# Side-chain choices for a minibinder against a carboxymuconolactone decarboxylase-like protein

A tyrosine stood out on the largely helical binding site of the target, offering both an aromatic ring to pack against and a hydroxyl for hydrogen bonds. The target was a carboxymuconolactone decarboxylase-like domain-containing protein from Pseudomonadota, and its partner was a 63-residue minibinder.

Target sequence: MPLIYTVSPAQAQGQVAEVYRQSAAILGHVPNAFQMYSASPALLETQWQQTAYFMLHPNLSFPLLALTRMLVSQDHQCDYCIDFNAAMLIERAGFTPEQIASTRRDAAAAPLDAREKAMLLFALKATRAPKEIGAADIDDLKALG

Starting binder sequence: SNENYLKALDLTFDALAMIVLGTKNPETIEDFKEFLRFLIEQNKGQPKTKAIFEKALAKVEAH

Predicted structure:
């Protein structure tokens, strides 16, 4: 018996259809990555709300936030989280698969400007080694703007 | 896998909170708090997810 892993826009009903409708209206299409969550309407809704907030935010860049989500998820083996954010970076932020792979091997290789890279590395340090975060780390991040 | 998702979500929002706080921008911090309040309400039917956003909000409010 075949398993349905995803719900297409043509097949979508209820909450899934509403997310697809809203994302198409705001982004110009339904991101392919959203189909990865379509079997779970509640998870899809949460991913859409986060995506919309980050994509539309005037001061927080989507590439920075998606890379943060991807790399934290990698530390804790959430394959769906890793794959979703990688796909969104490729689909919406112009990343290549090689840039994804190199960044996953070494966060310092992330294709971000100096300010955003410092923010990424700070956030990763804060989740991996929270006791090592000090005033100097925060001051360095603030100095970059 | 659901446990991995919830753990990743929890630590992701810890990391996002740190990025937001690191900006030292009061407007960005306040709109992120409003976003977290929105997520808490949207997830009132998902208690574990809601709790993760509540923890993130408490972290941002404590600073």
């Amino acid at each position: 018996m075949p398993l349905i892993y995803t719900v297409s826009p043509a097949q979508a009903q209820g909450q899934v259809a509403e997310v697809y409708r809203q994302s198409a209206a705001i982004l110009g299409h339904v991101p392919n990555a959203f189909q990865m969550y379509s079997a779970s309407p509640a998870l899809l809704e949460t991913q859409w709300q986060q995506t919309a907030y980050f994509m539309l935010h005037p001061n927080l860049s989507f590439p920075l936030l998606a890379l943060t989500r991807m790399l934290v998820s990698q530390d804790h083996q959430c394959d769906y989280c890793i794959d979703f954010n990688a796909a969104m970076l490729i689909e919406r932020a112009g990343f290549t698969p090689e840039q994804i792979a190199s960044t996953r091997r070494d966060a310092a290789a992330a294709p971000l400007d100096a300010r955003e890279k410092a923010m990424l590395l700070f956030a990763l340090k804060a989740t991996r080694a929270p006791k090592e975060i000090g005033a100097a780390d925060i001051d360095d991040l603030k100095a970059l703007g | 896998s659901n446990e991995n998702y919830l753990k990743a979500l929890d630590l992701t929002f810890d990391a996002l909170a740190m990025i937001v706080l690191g900006t030292k921008n009061p407007e960005t911090i306040e709109d992120f708090k409003e976003f977290l309040r929105f997520l808490i309400e949207q997830n009132k039917g998902q208690p574990k997810t809601k709790a993760i956003f509540e923890k993130a909000l408490a972290k941002v409010e404590a600073h």

Every structure and outcome here was computed, and none rests on a binding measurement.

The binder's second helix lay across that tyrosine, Y53, and the neighboring target residues Q49, Q50 and H57. Its first helix ran from target C78 past R69 to F122. Each design was built on the working design, meaning the best so far, and compared with it. All substitutions were in the binder.

## 1. Y5→V + L16→W + F35→S

The combination Y5→V + L16→W + F35→S was far inferior to the start by the score. In the first helix, Y5 had rested on target L43, C78 and C81, and L16 on target F54 and L65. In the second, F35 had covered target Q49, Q50 and Y53. The variant could not be placed reliably. Lost aromatic surface or crowding by tryptophan may have been responsible, but the effects could not be separated.

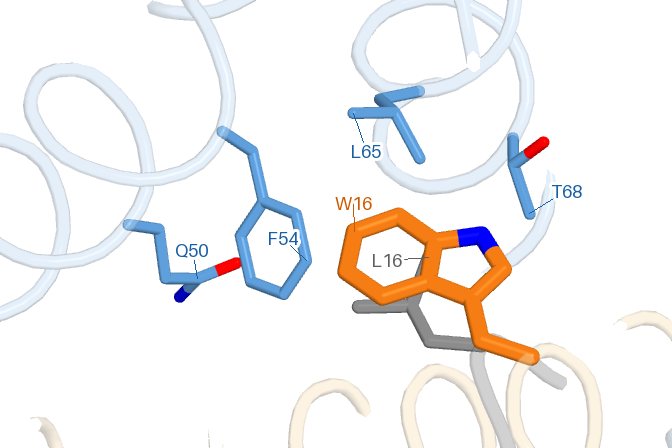
L16→W is shown with the old side chain in gray, the new one in orange, and target Q50, F54, L65 and T68 in blue. In every panel, a dashed line is a polar contact in that particular model; the description keeps to bonds found in a majority of the models.

## 2. Q42→K

Predicted affinity increased with Q42→K in the second helix. Glutamine had only grazed target E45, whereas lysine lay against it and formed a salt bridge. Pairing opposite charges probably supplied the gain, even though binder Y5 lost contact with target C81. K42 entered the working design.

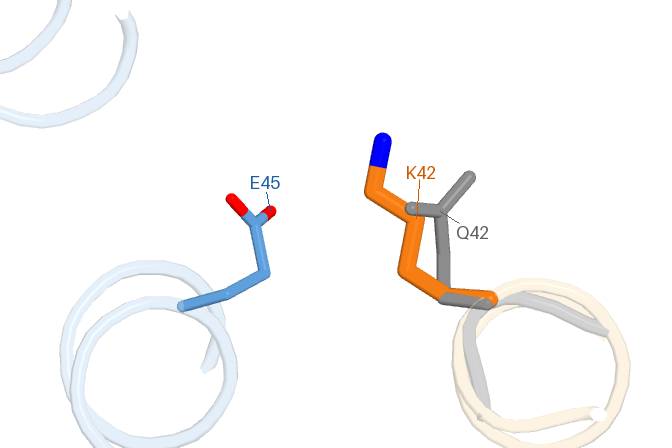
Q42→K is shown beside target E45.

## 3. N4→H + A8→L + F35→R

With N4→H + A8→L + F35→R, the design was much less likely to bind, by the model. Early in the first helix, N4 had hydrogen-bonded to the backbone of target Q77 and touched C78, while the small A8 sat against target S73. No dependable complex emerged. Leucine may have been too bulky, or arginine a poor replacement for the ring on target Y53, but neither was tested alone.

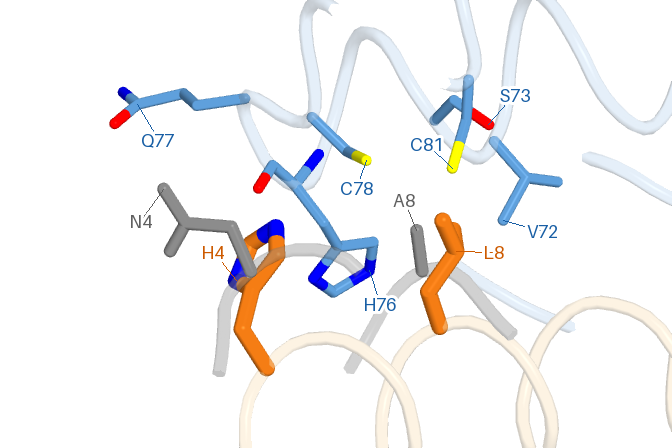
A8→L and N4→H appear with target S73, H76, Q77 and C78.

## 4. M18→E

M18→E, in the first helix, was computed to be favorable and was carried forward. Methionine had contacted target F122 and A126; glutamate kept both and also reached A123. Meanwhile binder A15 left A123, and binder N4 lost its hydrogen bond to target Q77. Glutamate may pack through its methylene groups while its charge faces water, but the contacts did not clearly explain the gain.

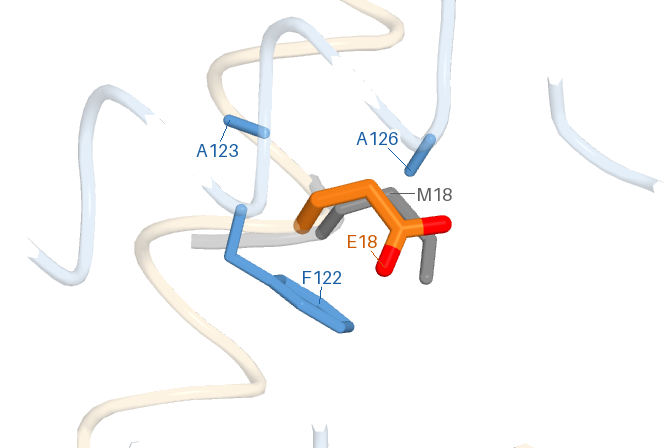
M18→E is drawn with target F122, A123 and A126.

## 5. F35→Q

Predicted affinity decreased sharply with F35→Q. Without the phenyl ring against target Q49, Q50 and Y53, the model found no convincing binding arrangement. A flexible, polar amide presumably could not replace that flat, nonpolar surface.

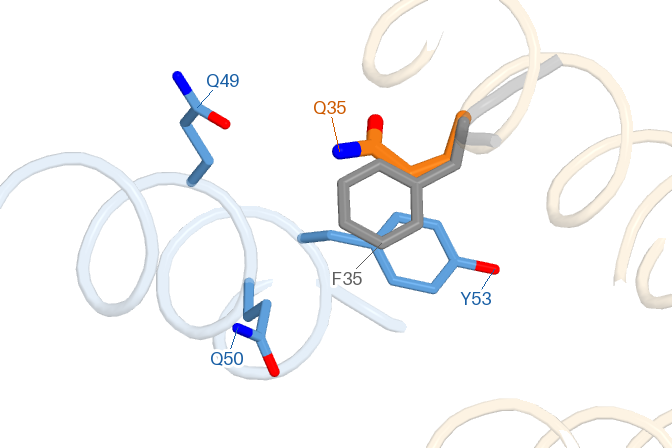
F35→Q is shown with target Q49, Q50 and Y53.

## 6. F32→Y

By the score, F32→Y was far inferior to the working design. This second-helix residue kept its packing and backbone hydrogen bond with target Y53, and added contact with target F54. Other contacts shifted, with binder V20 gaining target L60 while binder L11 and I19 lost target V72 and M119, respectively. Burying the added hydroxyl without a partner may have been costly, though the contacts alone did not explain so large a drop.

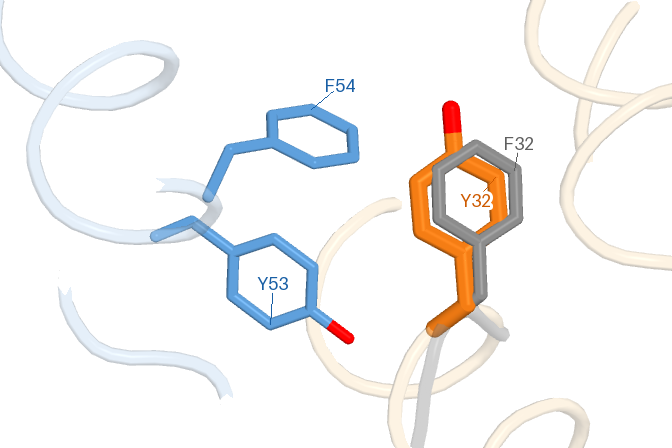
F32→Y appears beside target Y53 and F54.

## 7. D31→N

D31→N was computed to be strongly unfavorable. From the second helix, aspartate had hydrogen-bonded to target Y53 and H57; with asparagine, the binder had no reliable placement. The side chains are nearly the same size, which suggested that these partners needed the carboxylate's charge or its ability to accept hydrogen bonds at both oxygens.

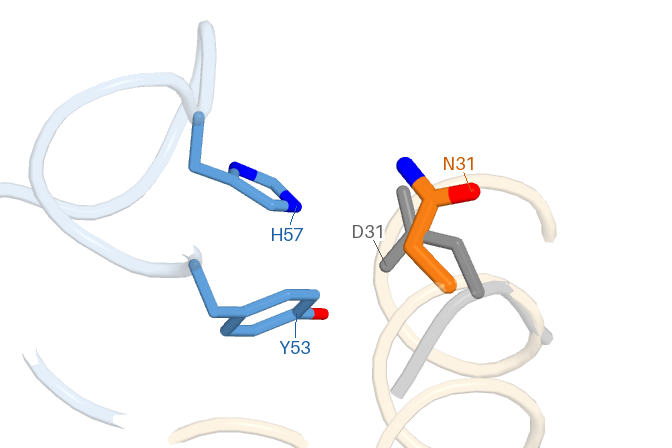
D31→N is laid onto the earlier design's pose, with target Y53 and H57.

## 8. F35→W

F35→W made the design less likely to bind, by the model. Tryptophan stayed on target Q50 and Y53 but exchanged Q49 for F54. The hydrogen bonds from binder D31 to target H57 and from the binder F32 backbone to target Y53 disappeared, as did the contact of binder T28 with H57. The larger ring seemed to preserve packing at the expense of the polar network nearby.

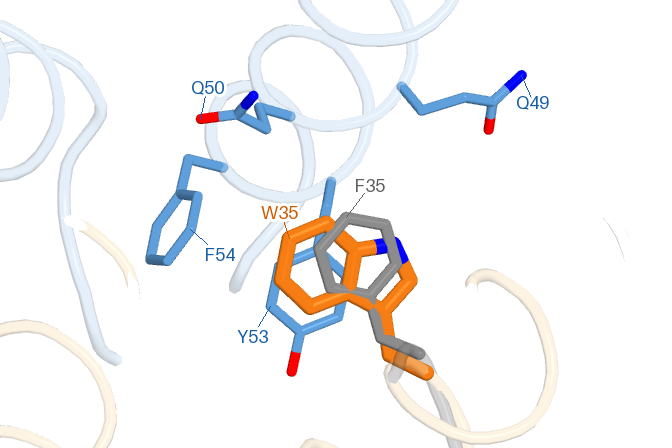
F35→W is drawn among target Q49, Q50, Y53 and F54.

## 9. L9→S + T12→Y + F32→K

Together, L9→S + T12→Y + F32→K greatly decreased predicted affinity. Binder L9 had only brushed target Q50, while T12 had leaned on target R69 and F32 on target Y53. The new complex was too uncertain to interpret. A bulky ring at position 12, a charge at 32 or serine's weaker helix preference could each have contributed.

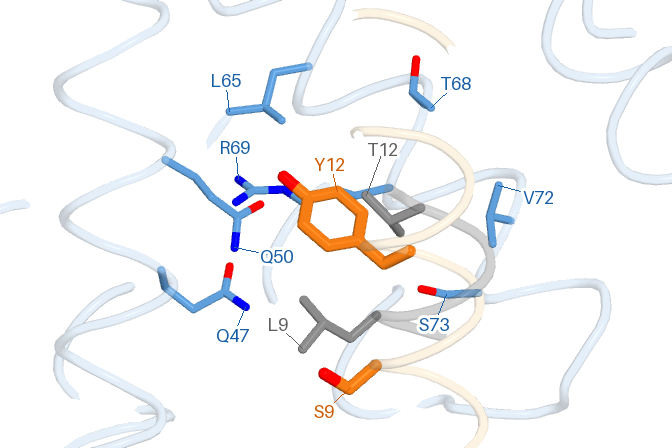
T12→Y and L9→S are laid onto the earlier design's pose, near target Q50, R69, V72 and S73.

## 10. F13→Y + I19→V + N43→F

The design carrying F13→Y + I19→V + N43→F was far inferior by the score. Binder Y13 added a hydrogen bond to target Q50, and binder F43 lay on target E45 and T46, where asparagine had scarcely reached T46. Valine at 19 kept target L64 and gained L65, but lacked isoleucine's contacts with M119 and A123. Poorer filling there may have outweighed the additions, although no substitution was isolated.

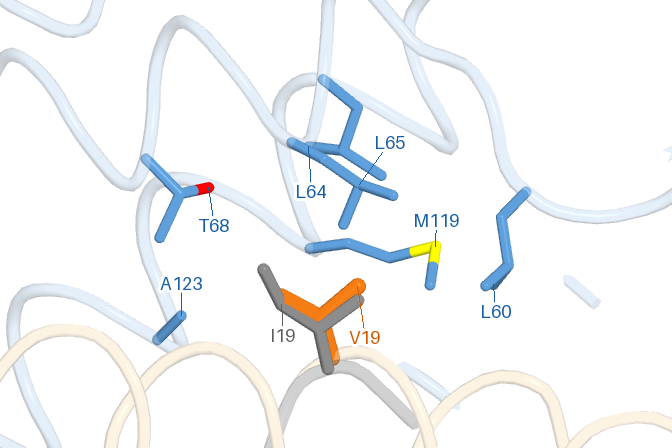
I19→V is shown with target L64, L65, M119 and A123.

## 11. Q46→M

In a binder loop, Q46→M was computed to be unfavorable. Both side chains touched target A42, so the local contacts offered no explanation. Farther away, binder N4, L11 and I19 lost target C78, V72 and M119, respectively, while binder Y5 gained target C78 and I19 gained target L65.

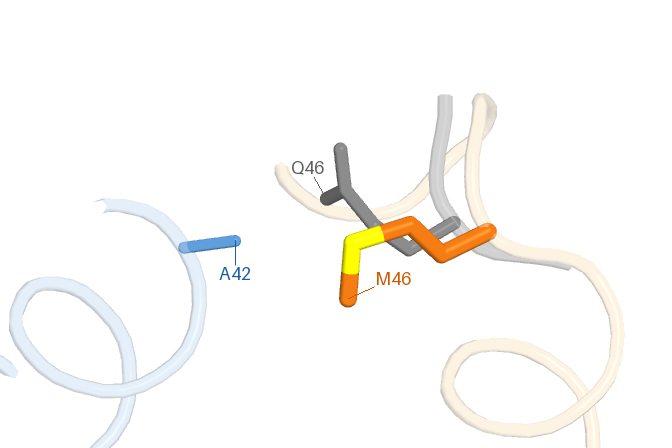
Q46→M appears next to target A42.

## 12. F35→D

F35→D left the design far less likely to bind, by the model. The binder adopted a different pose, in which aspartate touched target P130 and formed a salt bridge with K131. The original patch of target Q49, Q50 and Y53 probably disfavored a small, charged residue, and the new ion pair did not compensate.

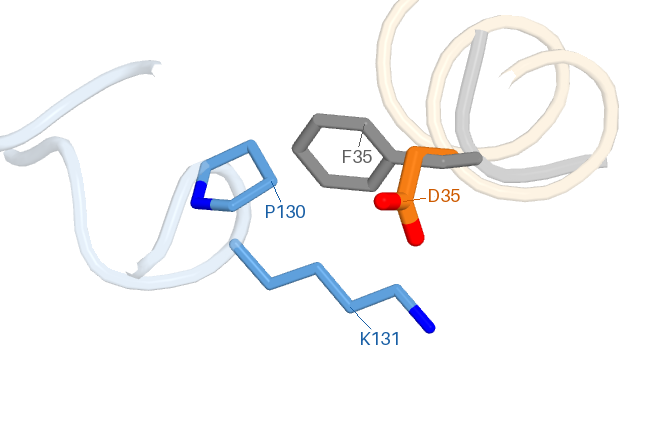
F35→D is shown with target P130 and K131, the old binder laid onto the new pose.

## 13. K7→H

Predicted affinity decreased with K7→H in the first helix. Histidine retained lysine's packing against target H76 and added a hydrogen bond to it, while binder T28 lost contact with target H57. The cause was unclear from these changes, although a new hydrogen bond often gains little when it displaces one to water.

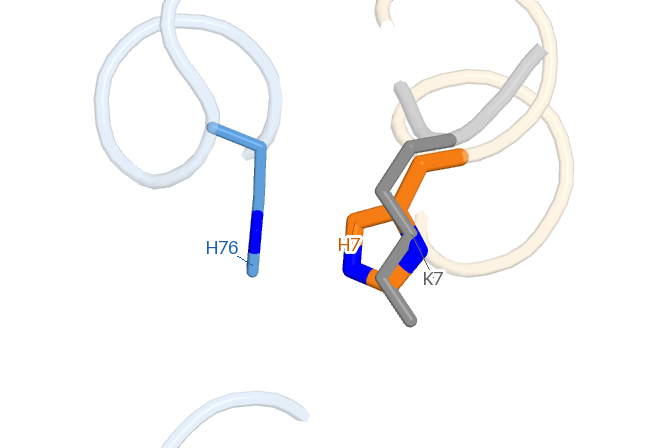
K7→H is drawn beside target H76.

## 14. F35→V

The substitution F35→V was computed to be highly unfavorable, and the model settled on no trustworthy complex. Valine is nonpolar but short, and its branching suits helices poorly. It probably could not span target Q49, Q50 and Y53 as phenylalanine had, implying that hydrophobicity alone was insufficient.

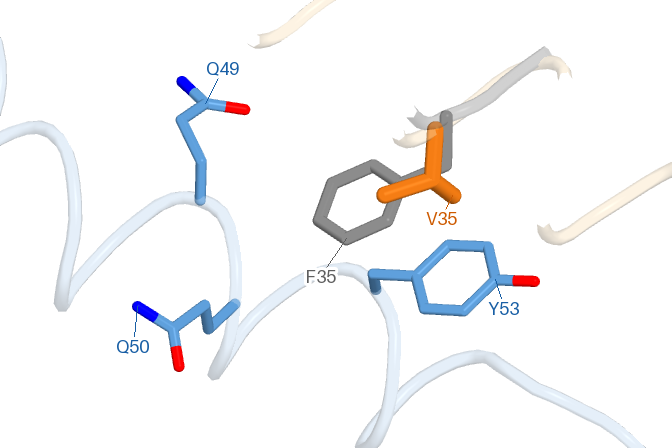
F35→V is laid onto the earlier design's pose, with target Q49, Q50 and Y53.

## 15. I19→W

With I19→W, predicted affinity decreased steeply. Isoleucine had nestled among target L64, M119 and A123, whereas the tryptophan variant could not be positioned with confidence. This nonpolar pocket likely had too little room for a rigid indole ring.

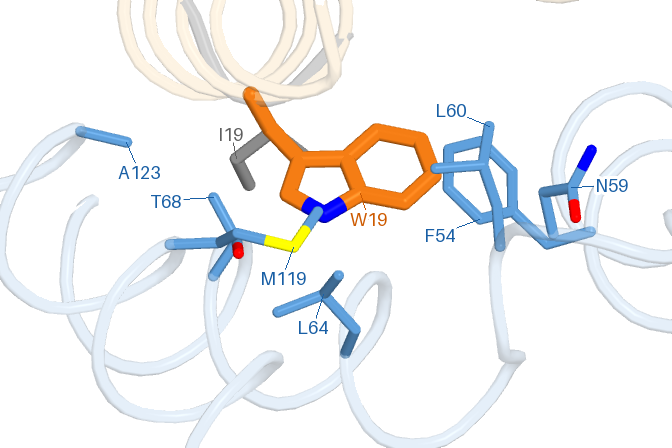
I19→W is laid onto the earlier design's pose, among target L60, L64, T68, M119 and A123.

## 16. L11→G + L16→I + G22→L

L11→G + L16→I + G22→L was superior by the score, and all three first-helix substitutions were kept. Glycine at 11 gave up most of leucine's contact with target V72 and H76. Isoleucine at 16 stayed on target F54 and L65 and traded T68 for R69. Position 22, previously without a consistent partner, now reached target M119, F122 and L141.

Elsewhere, binder N4 regained its hydrogen bond to target Q77, and binder I19 lost target M119. The new nonpolar packing of L22 was a plausible source of the gain, but the credit belonged to the set.

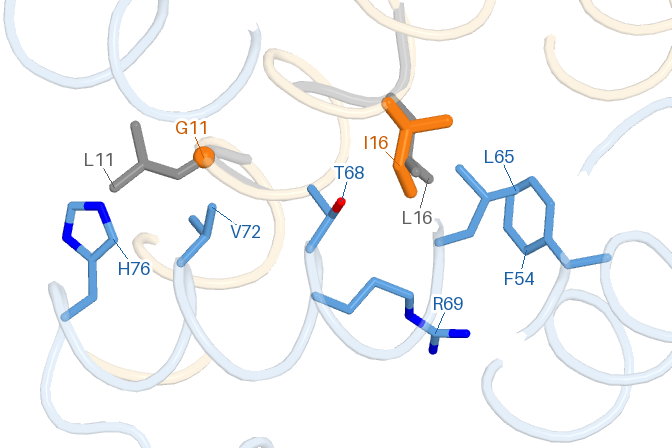
L16→I and L11→G appear with target F54, L65, T68, R69, V72 and H76.

## The final design and what the target wants

The best design overall was design 16, which carried L11→G + L16→I + M18→E + G22→L + Q42→K relative to the start. It was far superior to the start by the score, and its interface was predicted with confidence.

Final binder sequence: SNENYLKALDGTFDAIAEIVLLTKNPETIEDFKEFLRFLIEKNKGQPKTKAIFEKALAKVEAH

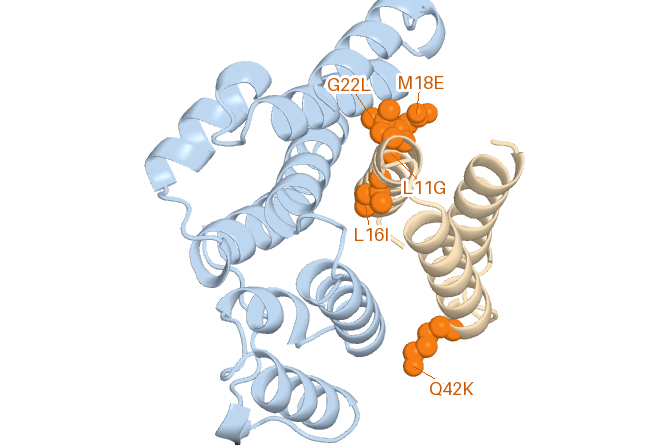
The whole final complex is shown with the target in pale blue, the binder in pale orange, and side chains that differ from the start as orange spheres.

The predictions favored, above all, a precise fit around target Y53. That meant phenylalanine at binder positions 32 and 35, with aspartate at 31 hydrogen-bonding to target Y53 and H57. Even an added hydroxyl at 32 or an amide at 31 was heavily penalized. At 35, tryptophan cost less than the polar, charged or small replacements, but none matched phenylalanine.

Along the first helix, they favored medium-sized aliphatic side chains, with binder I19 near target L64 and A123 and, as part of a set with G11, binder I16 on target F54 and L65 and binder L22 on target M119, F122 and L141. They also preferred glutamate at binder position 18, lysine at 7 and, beyond that helix, glutamine at 46 and a lysine at 42 to pair with target E45. They argued against tryptophan at 19, against disturbing the residues around target Y53, and against accepting a substitution merely because it added a hydrogen bond or salt bridge.